# Redesigning an antibody against an S23 ribosomal protein

The target was a protein from Tannerella serpentiformis annotated as an S23 ribosomal protein, possibly a single domain of it. The binding site lay almost entirely on helices, where charged and polar side chains mixed with hydrophobic ones.

Target sequence: MAGKSFRELIVWERAMQLAVYAYRLTLLLPREEKFAIGDQMRRSAVSIPSNIAEGNARGPKEMVHFLQYAQGSRVELETQVEICYRVGYITEAHLRQHIELSTEVGRMISSMIKTLSKYY

Starting antibody Fv: VH: EVQLVQSGAEVKKPGASVKVSCKASGYTFTDDDIHWVRQAPGQGLEWIGYILTDVEFPTYRRKFQGRVTMTADTSTSTVYMELSSLRSEDTAVYYCARLTYGRGRSKPFDYWGQGTLVTVSS VL: DVQVTQSPSSLSASVGDRVTITCRSSQSFTYPSLGSTQSWYLHKPGKAPQLLIYETSKRASGVPDRFSGSGSGTDFTLTISSLQPEDFATYYCQQTYYSRATFGQGTKVEIK

Folding the sequences together gives this model.
């Protein structure tokens, strides 16, 4: 626990994968969305691993707060990706892959919040 | 017509790597995903993973994580699967298969490659 | 990973028999906009697998009416109403969870 890098957190690595995938999805968007939903998706995507890393750096008492922000950004991104699917910018295959990555991160965040809330 | 044509049979020693190709034709390569499935002698079908060809994003079954790499080359409409650190139990016929996520519904594995026999023996 | 179990593992039958194969998965995937992801395949030695049933009950192109699929959630059934000589093969249940595919262990249908 003490002295561990955030890079050793499995949830951080999975959140990085989720963010990289979301960035690749934004490349499929039409030109007019580059500075609209594309910008929003990139911000939401970056926020997930960033809040995990920041919570880890600040310590266990602060970690729950930052995990809650990461969870909020995760569902915001998932909403944005589903909008892209419903308007036809991306395919069902793209959505399925996103949901898998997002759900895994969400479960890890929820588990960590539960564990940390018992002790802090 | 849709075709998936795979590279030919391979014989490898334990510890080596093998790279199997799957060339697609008869459809827009980036519209569908390519999955890899194998069957060892006397065994059932085993899913290995898949690649989203347009974003070149692979997903692997956990059992193969760290040993398998999938790539796509859109200029040649070809997917590659490389399996490293080969063991005798990796002896199998390896298939590529198309999974269609068309508008509304998926039609899983409607087209398969002919299969590639990979034999791992000392 | 999702586990998919078929029953029986093998059976012997005669031409004209009704055959029923069952399939259970440890999880189901339902996302509101996506629908069912369960399929059945036929596999003969030396040939690539052939899609029979997709989306639980839809027959693939060229598949005879004697093949039918049903089920929901985690429980699914393939029925062959009147077995023909070309139907002696191994049958696989397949479940998709997200985009991951899992095959059952197979059911070998043999001539009596």

Every structure and binding outcome here was computed, not measured in an experiment. Residues are numbered sequentially along each chain, not by an antibody scheme.

In the starting model, the second heavy-chain binding loop sat against target Tyr21, Arg24 and Gln97, while the light-chain loops reached target Glu82, Arg96, Ile99 and Glu100. Each variant was built from the best design so far, called the parent sequence.

## Heavy-chain Glu56Tyr and light-chain Gly35Trp

Heavy-chain Glu56 made a backbone hydrogen bond to target Arg24, and light-chain Gly35 grazed target Arg96. Swapping them for tyrosine and tryptophan made predicted binding much weaker. The variant could not be placed reliably on the target, perhaps because the new rings lacked room.

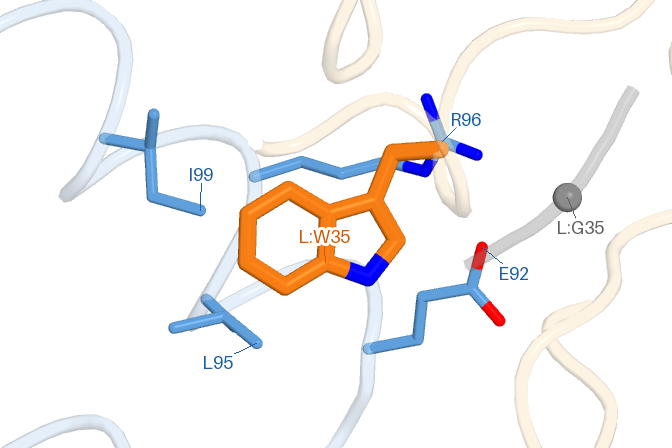
Light-chain Gly35Trp is overlaid on the parent pose near target Arg96 and Ile99, with the old residue gray, the new one orange and target residues blue. Dashes in these pictures mark polar contacts in a single prediction; the text follows the consensus of the predictions, so the two can differ.

## Heavy-chain Phe57Ile and Ser106Glu, light-chain Leu34Gly and Tyr98Asn

Heavy-chain Phe57 rested against target Tyr21, Arg24 and Gln97, while heavy-chain Ser106 brushed target Glu92. Light-chain Leu34 and Tyr98 covered a patch including target Tyr85, Arg96 and Ile99. Introduced into the parent sequence, the mutations produced a large loss in predicted binding. No dependable pose emerged, and shrinking three packing side chains was a plausible cause.

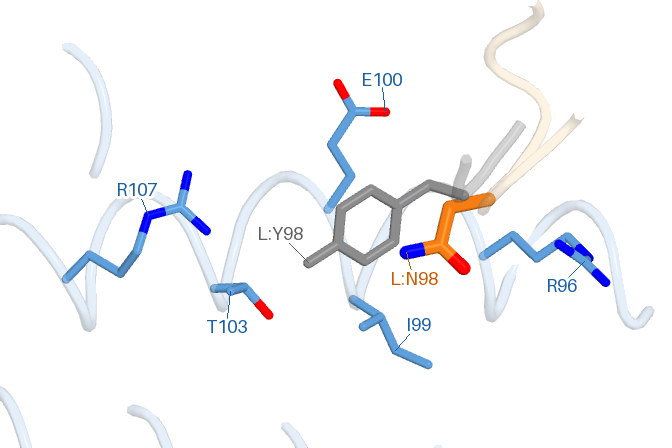
Light-chain Tyr98Asn is overlaid on the parent pose beside target Arg96, Ile99, Glu100 and Thr103.

## Heavy-chain Leu52Ile and Phe57Trp

Both original residues touched target Tyr21 and Gln97, with the leucine also reaching target Ala93 and the phenylalanine target Arg24. The pair was predicted to benefit binding, and the variant became the parent sequence.

Heavy-chain Ile52 kept only target Gln97, but heavy-chain Trp57 retained the old ring's partners and added target Val20. Heavy-chain Val55 gained a backbone hydrogen bond to target Arg24, while light-chain Tyr31 lost target Leu95. The broader indole probably covered this patch better, although neither mutation was tested alone.

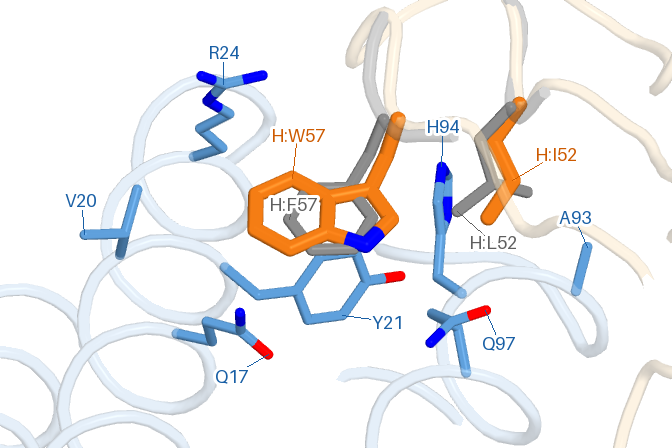
Heavy-chain Phe57Trp and Leu52Ile appear with target Val20, Tyr21, Arg24 and Gln97.

## Heavy-chain Ile52Lys, Val55Ile and Tyr101Ser, light-chain Phe29Ile

Heavy-chain Ile52 contacted target Gln97, and heavy-chain Val55 lay against target Arg24 and Leu28. Heavy-chain Tyr101 and light-chain Phe29 both leaned on target Arg96. Once the mutations were introduced, the modelled interaction weakened sharply, leaving no trustworthy pose. Placing a charged lysine in a packed position may have been costly.

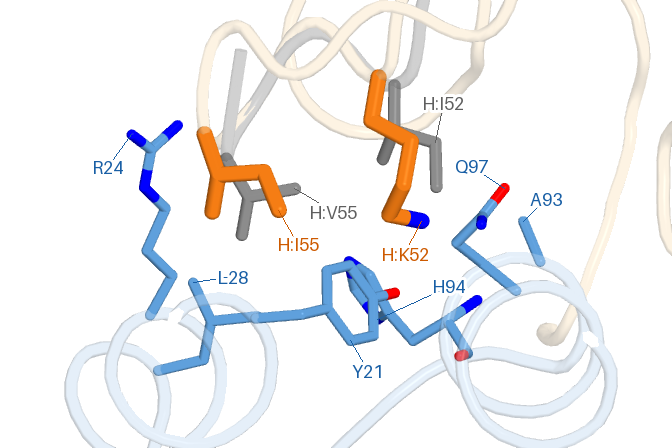
Heavy-chain Val55Ile and Ile52Lys are overlaid on the parent pose near target Arg24, Leu28 and Gln97.

## Heavy-chain Thr59Ser, light-chain Gly35Leu and Tyr97His

Heavy-chain Thr59 hydrogen-bonded to target Gln97, light-chain Gly35 now made a backbone hydrogen bond to target Arg96, and light-chain Tyr97 skimmed target Arg107. With these mutations in place, the binder fell far below the parent sequence in predicted binding. Its position was too uncertain for contacts to explain why.

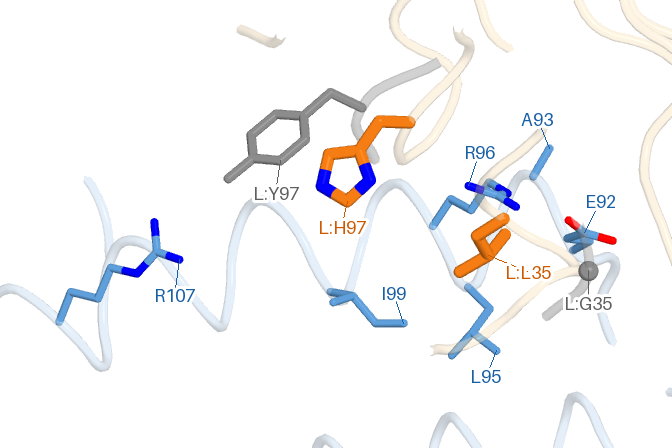
Light-chain Gly35Leu and Tyr97His are overlaid on the parent pose near target Arg96 and Arg107.

## Heavy-chain Tyr101Ser, light-chain Gly35Pro and Thr56Val

Heavy-chain Tyr101 lay across target Glu92, Ala93 and Arg96. Light-chain Gly35 held its backbone bond to target Arg96, while light-chain Thr56 had no lasting contact. The mutations made predicted binding stronger, and all three were carried forward.

Heavy-chain Ser101 only grazed target Thr91 and Ala93, light-chain Pro35 preserved the backbone bond, and light-chain Val56 stayed off the interface. Heavy-chain Trp57 also reached target Leu101. Proline may have steadied its loop in a useful shape, but its contribution was not isolated.

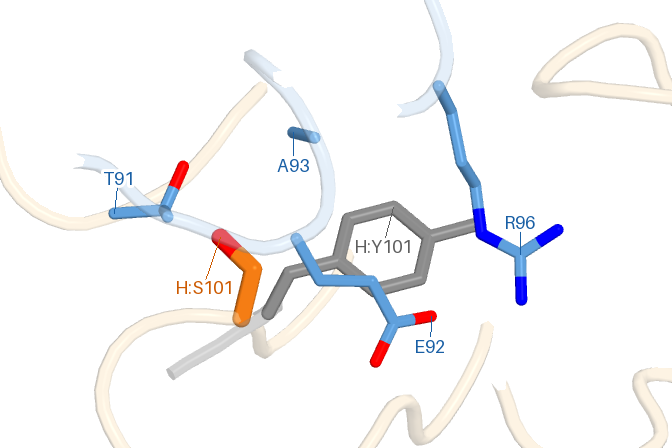
Heavy-chain Tyr101Ser appears with target Thr91, Glu92, Ala93 and Arg96.

## Heavy-chain Val55Trp, Trp57Met and Ser101Gln, light-chain Thr37Trp

Heavy-chain Val55 and Trp57 both pressed against target Arg24, whereas heavy-chain Ser101 and light-chain Thr37 made only glancing contacts. Changing all four produced a large loss in computed binding, with no reliable pose. Moving the bulk from heavy-chain position 57 to 55 may have spoiled the loop's fit.

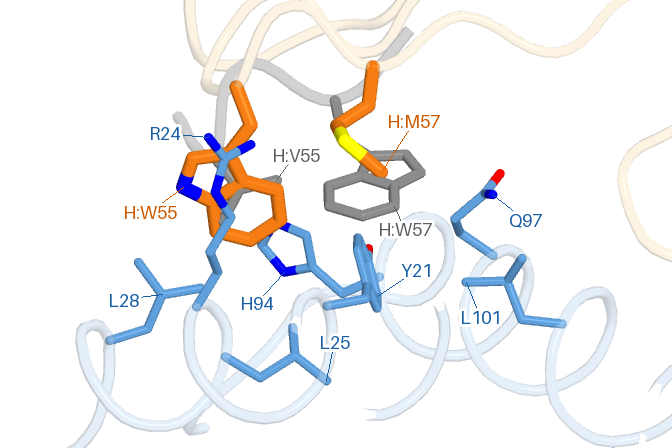
Heavy-chain Val55Trp and Trp57Met appear with target Tyr21, Arg24, Leu28 and Gln97.

## Heavy-chain Trp57Phe and Ser106Gln, light-chain Thr30Ser and Pro35Gly

Heavy-chain Trp57 spanned target Val20, Tyr21, Arg24, Gln97 and Leu101, and light-chain Pro35 bonded to target Arg96. Heavy-chain Ser106 brushed target Glu92, and light-chain Thr30 had no steady partner. The set was predicted to be highly detrimental to binding.

Heavy-chain Phe57 lost target Val20 and Arg24, and light-chain Gly35 lost the backbone bond. Those losses apparently outweighed heavy-chain Gln106's new packing against target Glu92 and hydrogen bond to target Arg96.

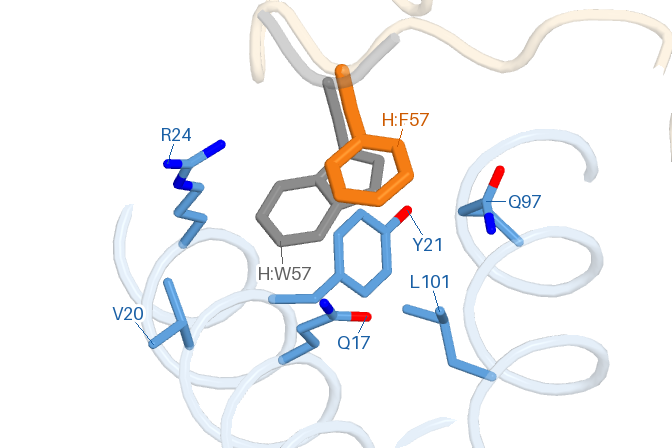
Heavy-chain Trp57Phe appears with target Val20, Tyr21, Arg24 and Leu101.

## Heavy-chain Val55Thr and Trp57Asn, light-chain Phe29Tyr and Thr37Trp

Heavy-chain Val55 and Trp57 covered the patch around target Tyr21, Arg24 and Leu28, while light-chain Phe29 and Thr37 just reached target Arg96. Once all four were replaced, the predicted interaction weakened greatly and no clear pose remained. Small polar side chains probably suited that largely hydrophobic patch poorly.

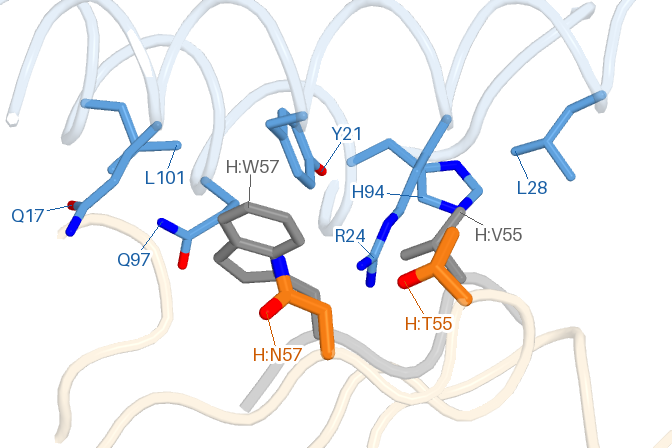
Heavy-chain Trp57Asn and Val55Thr are overlaid on the parent pose near target Tyr21, Arg24 and Leu28.

## Heavy-chain Tyr50Asn, light-chain Phe29Val, Pro35Leu and Tyr98Val

Heavy-chain Tyr50 hydrogen-bonded to target Gln97. Light-chain Pro35 and Tyr98 made backbone bonds to target Arg96, which light-chain Phe29 grazed. With the mutations in place, the binder was predicted to underperform the parent sequence by a wide margin.

All three bonds vanished, although light-chain Leu35 and Val98 both touched target Ile99. Light-chain Ser33 also lost its bond to target Glu82. New hydrogen bonds formed elsewhere, to target Glu92, Arg96 and Glu100, suggesting a rearrangement that failed to compensate.

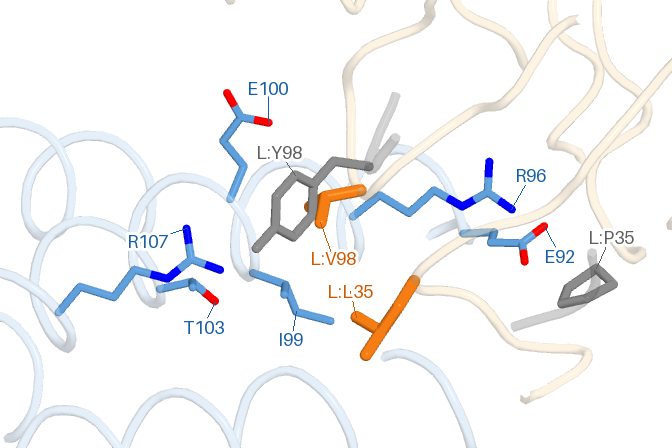
Light-chain Tyr98Val and Pro35Leu appear with target Arg96, Ile99 and Glu100.

## Light-chain Thr37Ala and Gln38Tyr

Light-chain Thr37 skimmed target Arg96, and its neighbor Gln38 made no consistent contact. Mutating them left predicted binding about the same, so the parent sequence was retained. The alanine still skimmed the arginine and the tyrosine found no partner, as might be expected at the interface's margin.

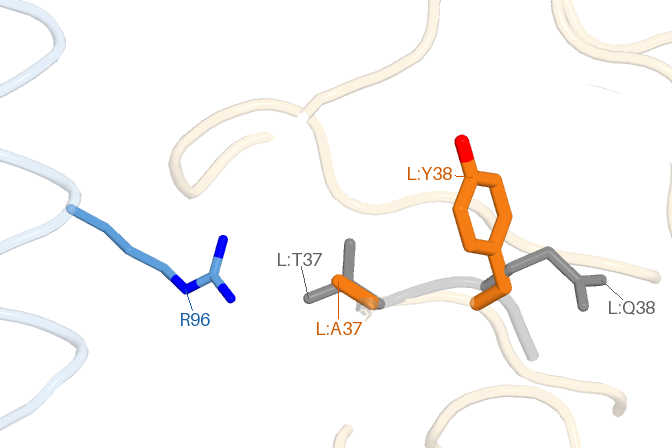
Light-chain Thr37Ala and Gln38Tyr appear with target Arg96.

## Heavy-chain Asp54Pro and Ser106Glu, light-chain Ser33Tyr

Heavy-chain Asp54 touched target Leu28 and hydrogen-bonded to target His94. Light-chain Ser33 bonded to target Glu82 and Arg86, and heavy-chain Ser106 brushed target Glu92. The mutations produced a steep loss in predicted binding, without a credible pose. Broken hydrogen bonds, or repulsion between the new glutamate and target Glu92, could have been responsible.

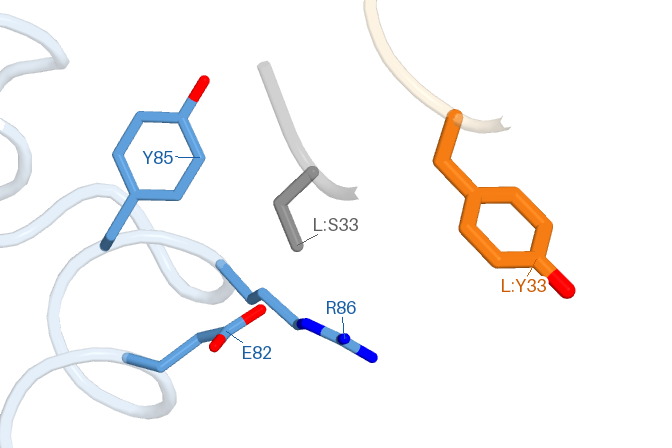
Light-chain Ser33Tyr is overlaid on the parent pose beside target Glu82, Tyr85 and Arg86.

## Heavy-chain Asp32Ser, Leu99Trp and Ser106Asn, light-chain Thr30Ser

Of these residues, only heavy-chain Ser106 had even a slight regular contact, with target Glu92. The combination was predicted to be beneficial and became the new parent sequence.

Heavy-chain Asn106 packed against target Glu92 and hydrogen-bonded to it, while the other three stayed off the interface. Light-chain Phe29 and Tyr31 picked up target Ile99 and Leu95, respectively, though light-chain Tyr98 lost its backbone bond to target Arg96. A neutral amide donating to a carboxylate offered a likely explanation, but the other mutations may have helped by reshaping the loops.

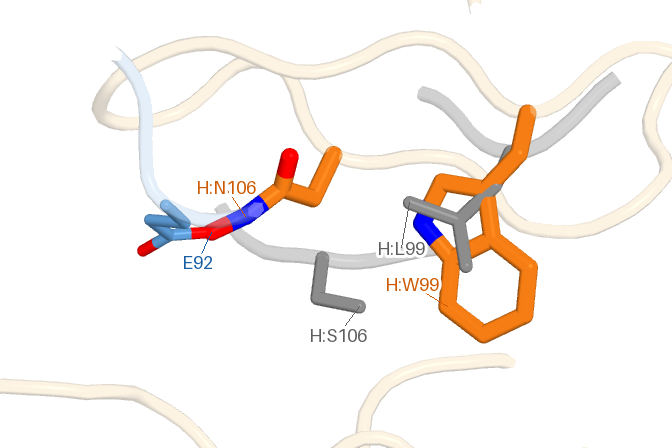
Heavy-chain Ser106Asn and Leu99Trp appear with target Glu92.

## Heavy-chain Ile52Ser, Asp54Gln and Arg103Gln, light-chain Ser99Arg

Heavy-chain Ile52 and Asp54 together contacted target Gln97, Leu28 and His94. Heavy-chain Arg103 grazed target Val87, and light-chain Ser99 bordered target Arg96, Gln97 and Glu100. Once they were mutated, the computed interaction weakened severely. No firm pose was available, though lost packing or a bulky arginine beside target Arg96 could have contributed.

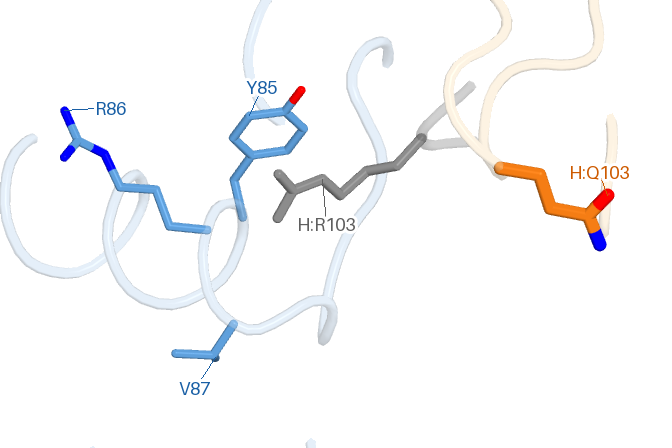
Heavy-chain Arg103Gln is overlaid on the parent pose near target Tyr85, Arg86 and Val87.

## Heavy-chain Val55Ile and Ser101Asp

Heavy-chain Val55 sat against target Arg24 and Leu28, and heavy-chain Ser101 now rested on target Thr91. With both mutations in place, the binder roughly matched the parent sequence in predicted binding, and neither was kept.

The isoleucine added target Tyr21, the aspartate hydrogen-bonded to the backbone of target Glu92, and light-chain Ser33 reached target Tyr85. The contacts did not explain why these additions brought no gain.

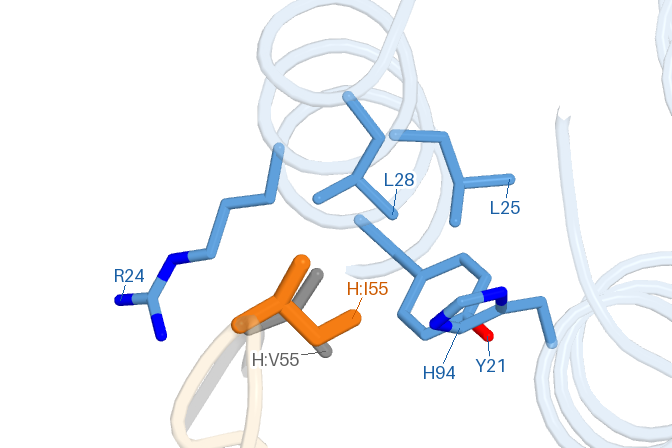
Heavy-chain Val55Ile appears with target Tyr21, Arg24 and Leu28.

## Heavy-chain Trp57Val and Ser101Val, light-chain Phe29Trp and Tyr98Thr

Heavy-chain Trp57 covered the patch around target Tyr21, and heavy-chain Ser101 touched target Thr91. Light-chain Phe29 and Tyr98 shared target Ile99, with the tyrosine extending to target Glu100 and Thr103. The mutations made predicted binding far weaker.

Heavy-chain Val57 kept only target Tyr21 and Arg24, and its loop neighbors lost contacts too. Light-chain Trp29 packed against target Arg96 and light-chain Thr98 gained hydrogen bonds, but both left target Ile99. The new polar contacts seemingly could not replace broad aromatic packing.

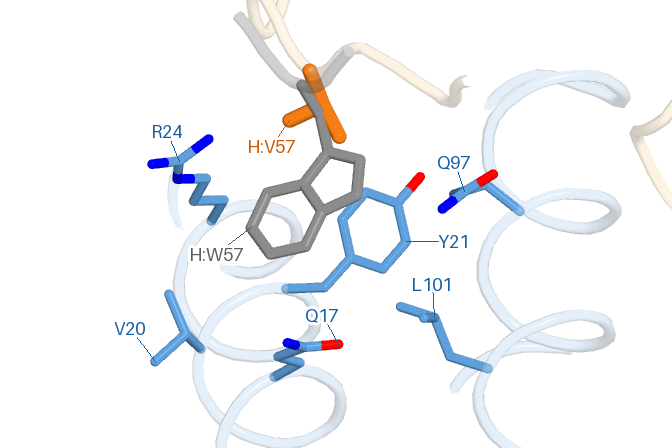
Heavy-chain Trp57Val appears with target Val20, Tyr21, Arg24, Gln97 and Leu101.

## The best design and what the target wanted

The best design carried heavy-chain Asp32Ser, Leu52Ile, Phe57Trp, Leu99Trp, Tyr101Ser and Ser106Asn, plus light-chain Thr30Ser, Gly35Pro and Thr56Val. Its predicted binding was far better than the starting antibody's, and its interface was modelled with confidence.

Final sequence: VH: EVQLVQSGAEVKKPGASVKVSCKASGYTFTDSDIHWVRQAPGQGLEWIGYIITDVEWPTYRRKFQGRVTMTADTSTSTVYMELSSLRSEDTAVYYCARWTSGRGRNKPFDYWGQGTLVTVSS VL: DVQVTQSPSSLSASVGDRVTITCRSSQSFSYPSLPSTQSWYLHKPGKAPQLLIYEVSKRASGVPDRFSGSGSGTDFTLTISSLQPEDFATYYCQQTYYSRATFGQGTKVEIK

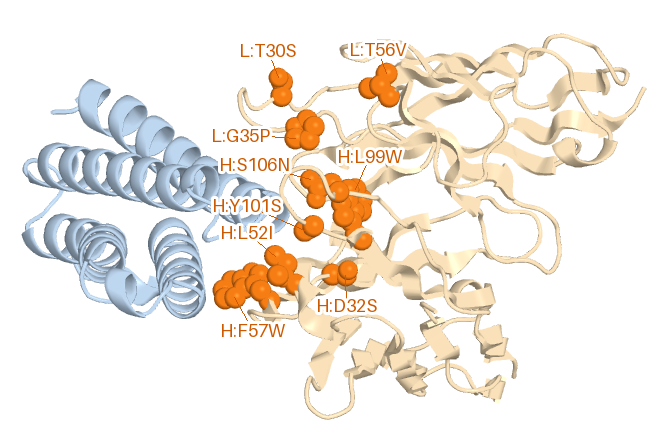
The final complex is shown with the target pale blue, the binder pale orange and the side chains that differ from the start as orange spheres.

The predictions favored a large aromatic at heavy-chain position 57, where tryptophan bridged target Val20, Tyr21, Arg24, Gln97 and Leu101. Beside it, they favored modest aliphatic side chains at heavy-chain positions 52 and 55. Hydrogen bonds framed this patch, from heavy-chain Tyr50 and Thr59 to target Gln97 and from heavy-chain Asp54 to target His94. Near target Glu92, the preferred combination was a small polar residue at heavy-chain 101 and asparagine at heavy-chain 106.

Across the rest of the site, the models favored light-chain Pro35 beside target Arg96, light-chain Leu34 against target Tyr85, and the rings of light-chain Phe29, Tyr31 and Tyr98 around target Ile99. The hydroxyl-bearing light-chain Tyr31 and Ser33 bonded to target Glu82, and light-chain Arg100 formed a salt bridge with target Glu100.

The predictions argued against shrinking heavy-chain 57 or light-chain 98, putting polar residues at heavy-chain 52, adding leucine or tryptophan at light-chain 35, and placing glutamate at heavy-chain 106. Because every variant combined mutations, each of these preferences remained an inference.